The target is a Rieske domain-containing protein from Sulfolobaceae.

Target sequence: MRTCLNLTEIPEGDPVKVHAGDQLVVLVRIGRKVWAISPYCPHKGADIWKGDVINEKIRCYLHGYIYDLNTGRPVFVPYPEKYGKWRETGNLVEFPVSEEGEQVCVTISGPSQ

Starting minibinder: GPPTEEELEERAEDLFQMIYFFIVLGGNANARRAIRERVEELPKKYIRKVIQMLEDMAPEIADDPEAQARRAEMLALLRAK

Computed backbone of the complex, before any changes:
Amino acid sequence: MRTCLNLTEIPEGDPVKVHAGDQLVVLVRIGRKVWAISPYCPHKGADIWKGDVINEKIRCYLHGYIYDLNTGRPVFVPYPEKYGKWRETGNLVEFPVSEEGEQVCVTISGPSQ
Amino acid sequence: GPPTEEELEERAEDLFQMIYFFIVLGGNANARRAIRERVEELPKKYIRKVIQMLEDMAPEIADDPEAQARRAEMLALLRAK
Repeated sequence: MRTCLNLTEIPEGDPVKVHAGDQLVVLVRIGRKVWAISPYCPHKGADIWKGDVINEKIRCYLHGYIYDLNTGRPVFVPYPEKYGKWRETGNLVEFPVSEEGEQVCVTISGPSQ
Repeated sequence: GPPTEEELEERAEDLFQMIYFFIVLGGNANARRAIRERVEELPKKYIRKVIQMLEDMAPEIADDPEAQARRAEMLALLRAK
């Protein structure tokens, strides 16, 4: 599945949900850079678009997990052990993004080739 | 079925984690709304546990006036229940 949008349709710095066929995808734009991610925080599935984008990182609003948009990896999980067990998280699920003129296109892999 | 004691204790720990991150990192309007909703859903017995944990964290933010203000805000919210 491939979905294209004009770059100007994606707000600067604020996550937005878009449809890519039957799936929801969250887009983040900083200047001409665009990332496409799963709408759900890998920690406990919170709506990632409700968070904040700072310095090419996204922070989940629910528990404060911060993920690097370039790698999808968690870069900050500040929960001292004395307030509970260290809480594991996965990585952001990211989708390929390509620039095609004034558009960006997101590719979401399906089961068929 | 109704939540078990263990489930309620897990919710209280989860609520403290949400508030802890809000205090230390600052949060947005969605974070505040989620905290208020979880406070409403949790029985007072467990709210008192969260209050105690917030009181115990004070030394961790002693040098951070903005975190101190956010902690005061959260304590007021919890105590109003």

All structures and binding outcomes here are computational predictions, not assay results.

## Round 1: D14W + Q17A

In the binder's first helix, D14 hydrogen-bonded to target H63 and formed a salt bridge with target R87, while Q17 lay against target Y79. Predicted affinity after the mutations was sharply reduced. No reliable binding mode emerged, perhaps because tryptophan cannot replace aspartate's charge. The starting design remained the parent, the best design so far.

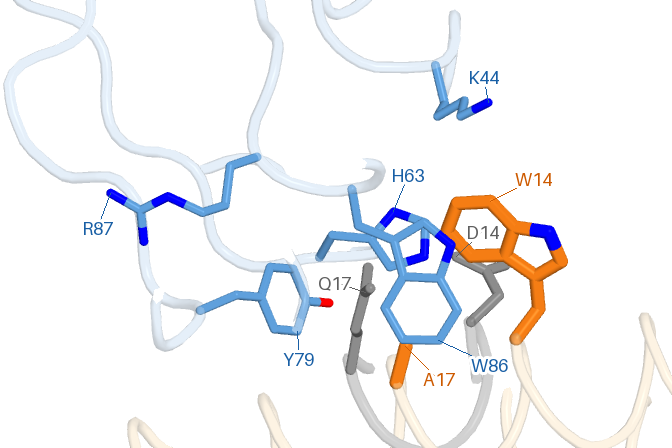
D14W + Q17A near target H63, Y79 and R87, with old side chains gray, new ones orange and target residues blue. Each close-up shows one of several predicted models, with close polar atoms joined by dashes; some don't hold up in repeat predictions, and the text doesn't count them.

## Round 2: L25M + N28W + E60Q

Binder L25 touched target F76, loop residue N28 hydrogen-bonded to target K50 and D52, and third-helix E60 bonded to target K82 and Y83. Carrying these mutations, the binder was severely impaired in modelled binding. Its placement became uncertain, possibly from disrupted polar contacts.

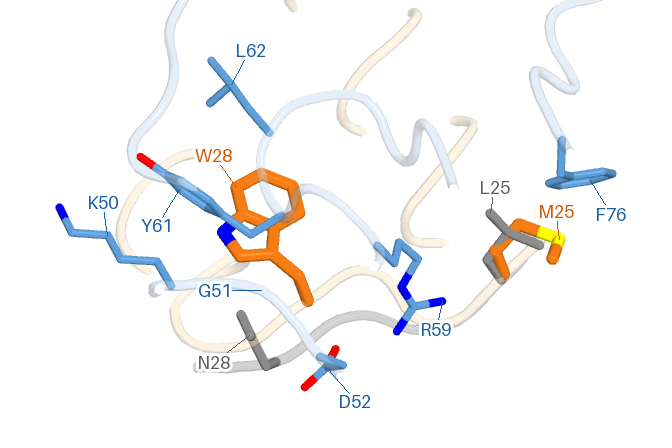
L25M + N28W overlaid on the parent's pose, near target K50, D52 and F76.

## Round 3: D14S + F16W

Binder D14 engaged target H63 and R87, and nearby F16 rested against target Y79 and Y83. The mutations were predicted to make the design bind worse. S14 only grazed target H63, as W16 did target Y83, and binder Y20 and A34 lost packing. The changes may have shifted how the helices sat.

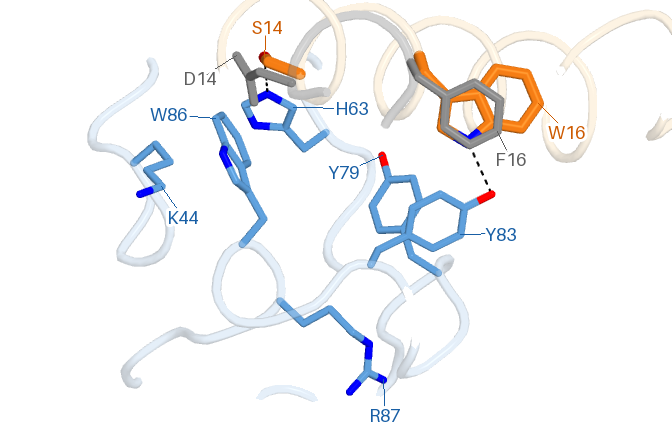
D14S + F16W near target H63, Y79, Y83 and R87.

## Round 4: Q17D + N30K

Consider binder Q17, against target Y79, and second-helix N30, which touched target Y61 and hydrogen-bonded to target K50's backbone. With both mutated, computed affinity fell far below the parent's. No convincing complex formed. A lysine beside target K50 could be repelled, though Q17D may also have hurt.

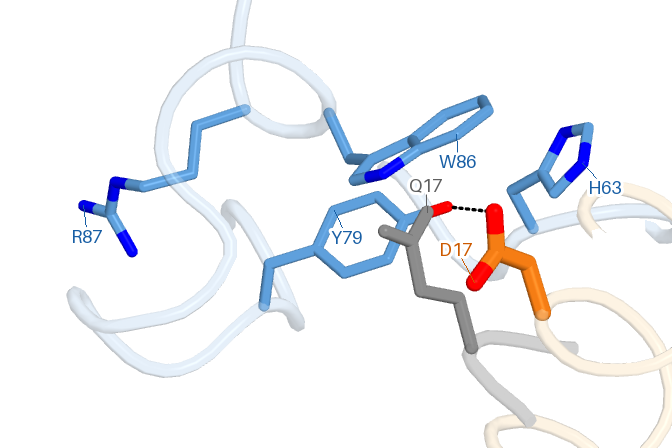
Q17D near target H63, Y79 and W86.

## Round 5: V24A

V24, in the binder's first helix, had no consistent target contact. The mutant was expected to bind more avidly than the parent, and replaced it. Alanine made no consistent contact either, so the contacts leave this gain unexplained.

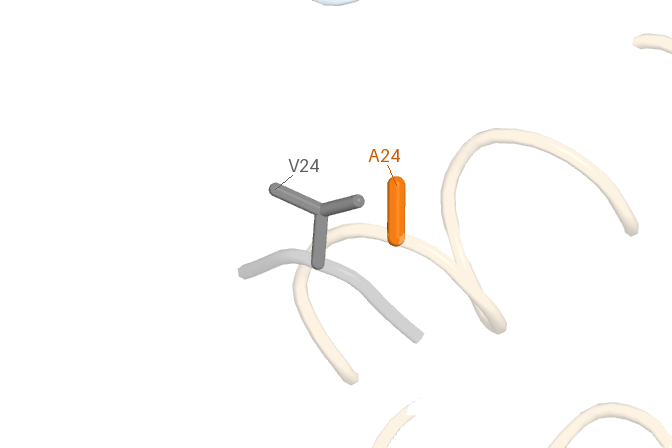
V24A, with no target residue close enough to show.

## Round 6: Y20L + A34I

Binder Y20 nestled against target Y79, P80 and Y83, while second-helix A34 skimmed target Y61 and L62. The predicted verdict was greatly reduced binding. The binder could not be placed reliably. Leucine may fit that ring-rich patch poorly, or isoleucine may need more room than alanine had.

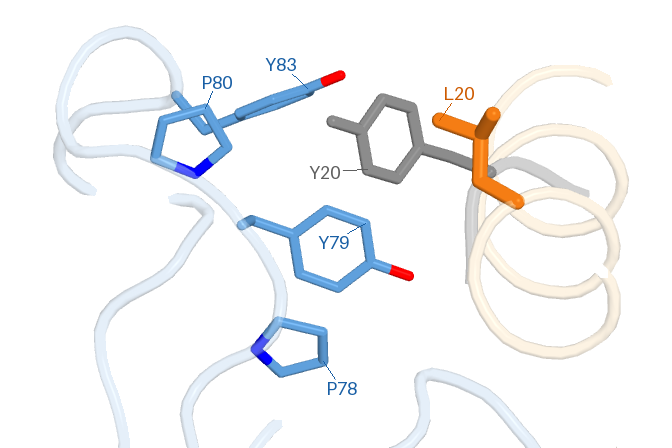
Y20L near target Y79, P80 and Y83.

## Round 7: L25Y + A31F

Binder L25 leaned on target F76, and second-helix A31 brushed target Y61. Modelled affinity after the mutations was much lower. No dependable arrangement emerged, and the added aromatic rings plausibly crowded the interface.

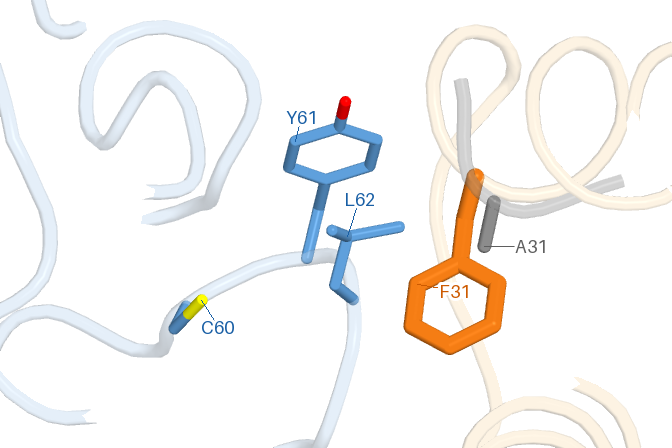
A31F near target C60, Y61 and L62.

## Round 8: E9N + R33A + E40A

These charged residues in the binder's first two helices had no lasting target contacts. Carrying the mutations, the binder improved in predicted binding and became the parent. The replacements also stayed off the target, but binder E13 gained a hydrogen bond to target W86, and binder Q17 settled against target H63. The benefit was presumably indirect and cannot be assigned to one mutation.

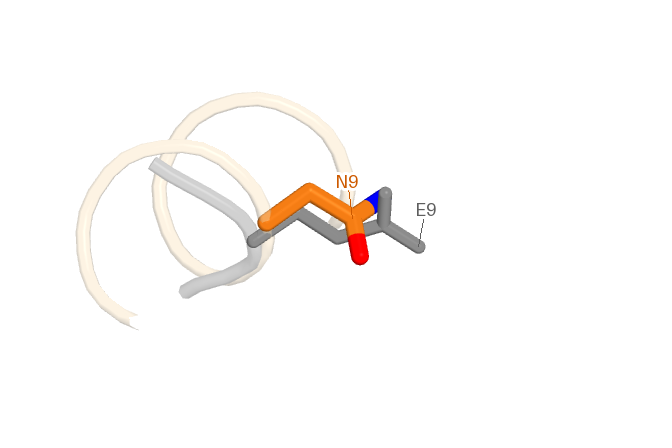
E9N, with no target residue close enough to show.

## Round 9: E13L + L25V

Binder E13 formed a salt bridge with target K85 and hydrogen-bonded to target W86, while L25 covered target F76 and P78. The mutations were predicted to make the design bind far worse. L13 merely brushed target W86, V25 just reached target R59, and binder F16 and Q17 lost some packing. Leucine's inability to make glutamate's polar bonds probably contributed.

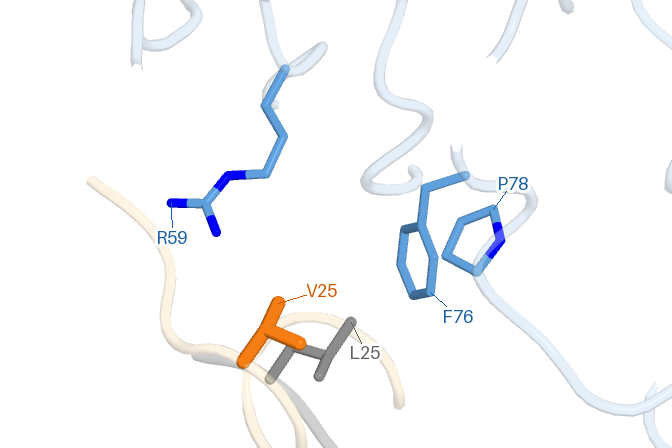
L25V near target R59, F76 and P78.

## Round 10: E13D + D14L + A34Q

Consider binder E13, bonded to target K85 and W86; D14, now bonded to target K44 and H63; and A34, against target Y61. Mutating them lowered expected affinity steeply. No clear binding mode remained. Shortening one acid and removing another may have weakened attraction to the target's lysines.

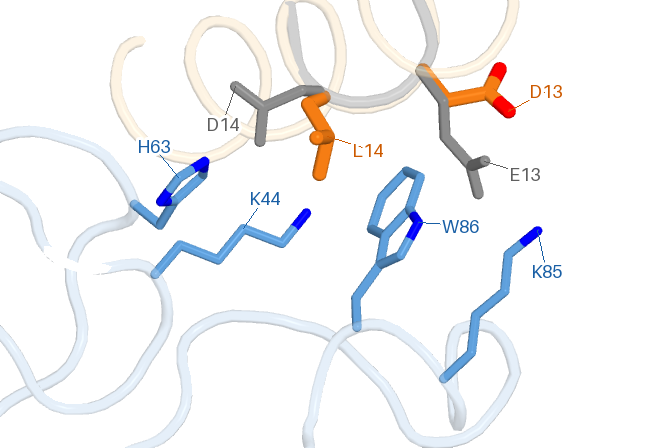
E13D + D14L overlaid on the parent's pose, near target K44, H63, K85 and W86.

## Round 11: N30L + R38L

Binder N30 hydrogen-bonded to target K50's backbone, and R38, further along the second helix, grazed target L62. The mutant was expected to bind far less avidly than the parent. L30 still lay against target K50 and Y61 but lacked the hydrogen bond, and L38 lost touch. Although binder F16 and Q17 gained contacts, binder N28 lost its bonds to target K50 and D52, suggesting that the two asparagines work together.

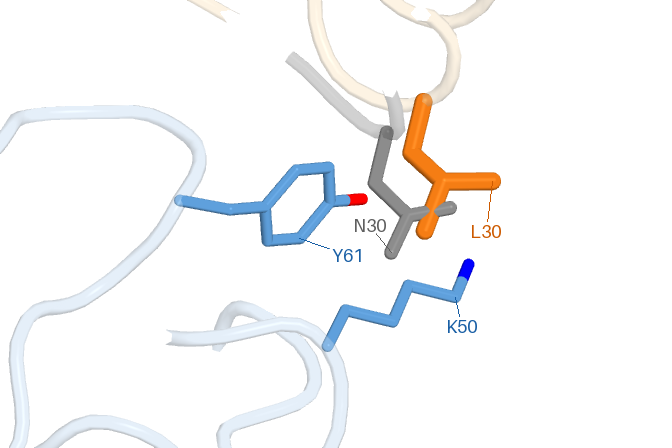
N30L near target K50 and Y61.

## Round 12: R11Q

R11, in the binder's first helix, had no persistent target contact. The computed verdict was essentially unchanged binding, and the parent was kept. Glutamine also stayed clear of the target, which likely explains the indifference.

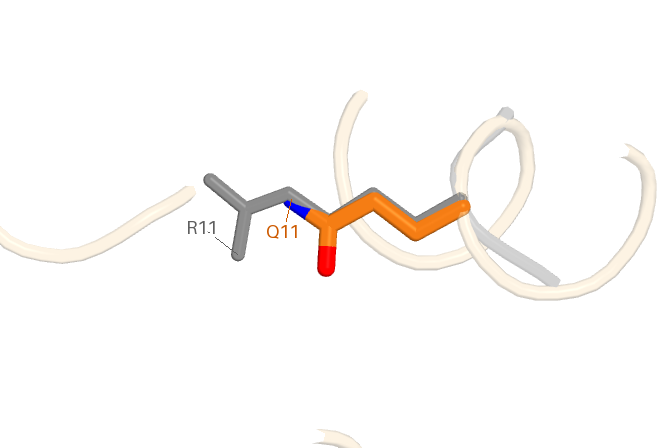
R11Q, with no target residue close enough to show.

## Round 13: G26N + A31S

Binder loop residue G26 lightly touched target R59, as A31 did target Y61. Predicted affinity after the mutations improved, and both were carried forward. The backbones of binder N26 and L25 hydrogen-bonded to target R59, and S31 to target Y61's backbone. Binder F21 traded target P78 for Y61, while binder Q17 left target H63. Serine may add a bond where phenylalanine had no room, though neither mutation was tested alone.

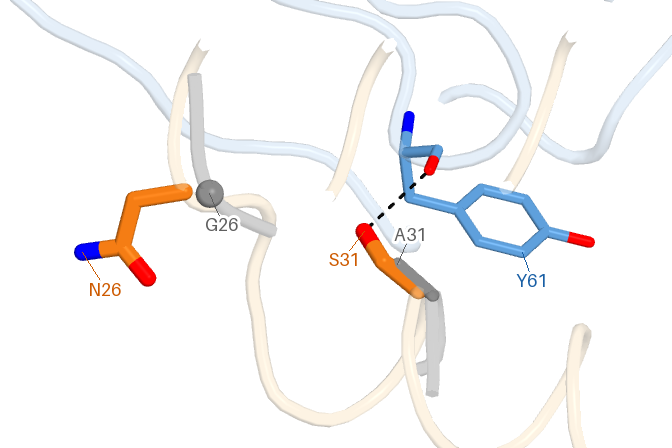
G26N + A31S with target Y61.

## Round 14: F21V + N28F

Binder F21 sat against target R59 and the Y61 to G64 stretch, while N28 hydrogen-bonded to target K50 and D52. Carrying these mutations, the binder was heavily impaired in predicted binding. It found no trustworthy position. Valine probably underfills the ring's space, and phenylalanine cannot make asparagine's side-chain hydrogen bonds.

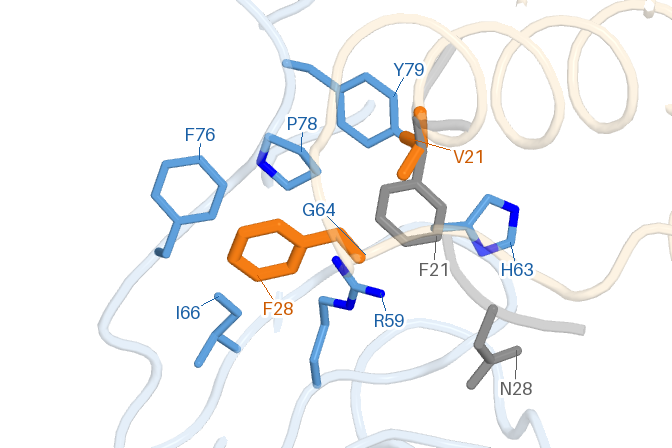
F21V + N28F overlaid on the parent's pose, with target R59, H63, G64 and P78.

## Round 15: Q17R + N28S + R38S

Binder Q17 contacted target Y79 and W86, N28 bonded to target K50 and D52, and R38 skimmed target L62. The mutations were computed to make the design bind worse. R17 stayed against target Y79 and hydrogen-bonded to target Y83's backbone, but S28 only grazed target Y61, S38 lost contact, and binder N26 released target R59. Serine may be too short to replace N28.

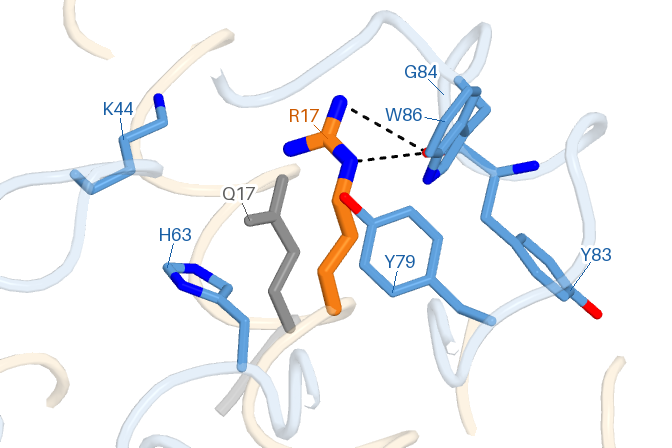
Q17R near target Y79, Y83 and W86.

## Round 16: I19L + L25N

Binder I19 had no regular target contact, while L25 rested on target F76 and P78 and bonded through its backbone to target R59. With both mutated, predicted affinity rose above the parent's, and the pair was kept. L19 stayed off the target and N25 only brushed leucine's former partners. However, binder Q17 regained target H63 and hydrogen-bonded to target Y65, and binder F21 swapped target Y61 for P78. The first helix may have settled more favorably.

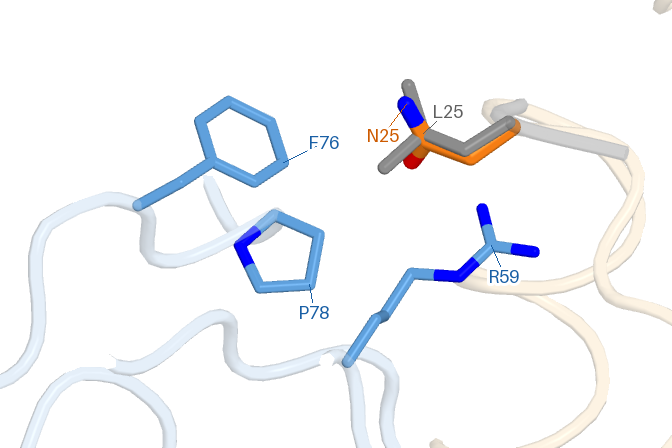
L25N near target R59, F76 and P78.

## What this target wants

The best design came from round 16 and carried E9N + I19L + V24A + L25N + G26N + A31S + R33A + E40A. It was predicted to bind far better than the start, with a confidently modelled interface.

Final sequence: GPPTEEELNERAEDLFQMLYFFIANNGNANSRAAIRERVAELPKKYIRKVIQMLEDMAPEIADDPEAQARRAEMLALLRAK

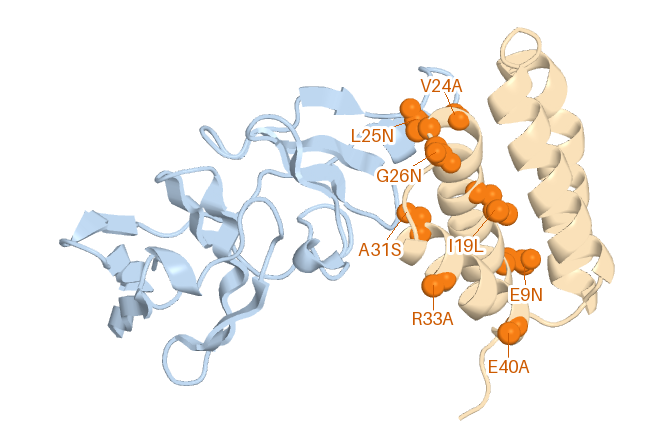
The final complex, with the target pale blue, the binder pale orange and mutated side chains as orange spheres.

The predictions favor a first helix with aromatics at binder F16, Y20 and F21, fitted against target L62 to G64, P78 to P80, Y83 and W86, with binder M18 adding nonpolar contact. Around them, they favor acids at binder E13, D14 and E60, facing target W86, K44 and K82 respectively. Neutral hydrogen bonders complete the interface: binder Q17 for target Y65, and binder N28, N30 and S31 for target D52 and the backbone of target K50 and Y61.

They disfavor removing those acids or amides, shrinking binder Y20 or F21, and putting bulky residues at binder positions 28, 31 or 34. These warnings come from combined mutations, so individual blame is uncertain. Binder position 25 did not need to stay hydrophobic, and some predicted gains came from positions with no consistent target contact.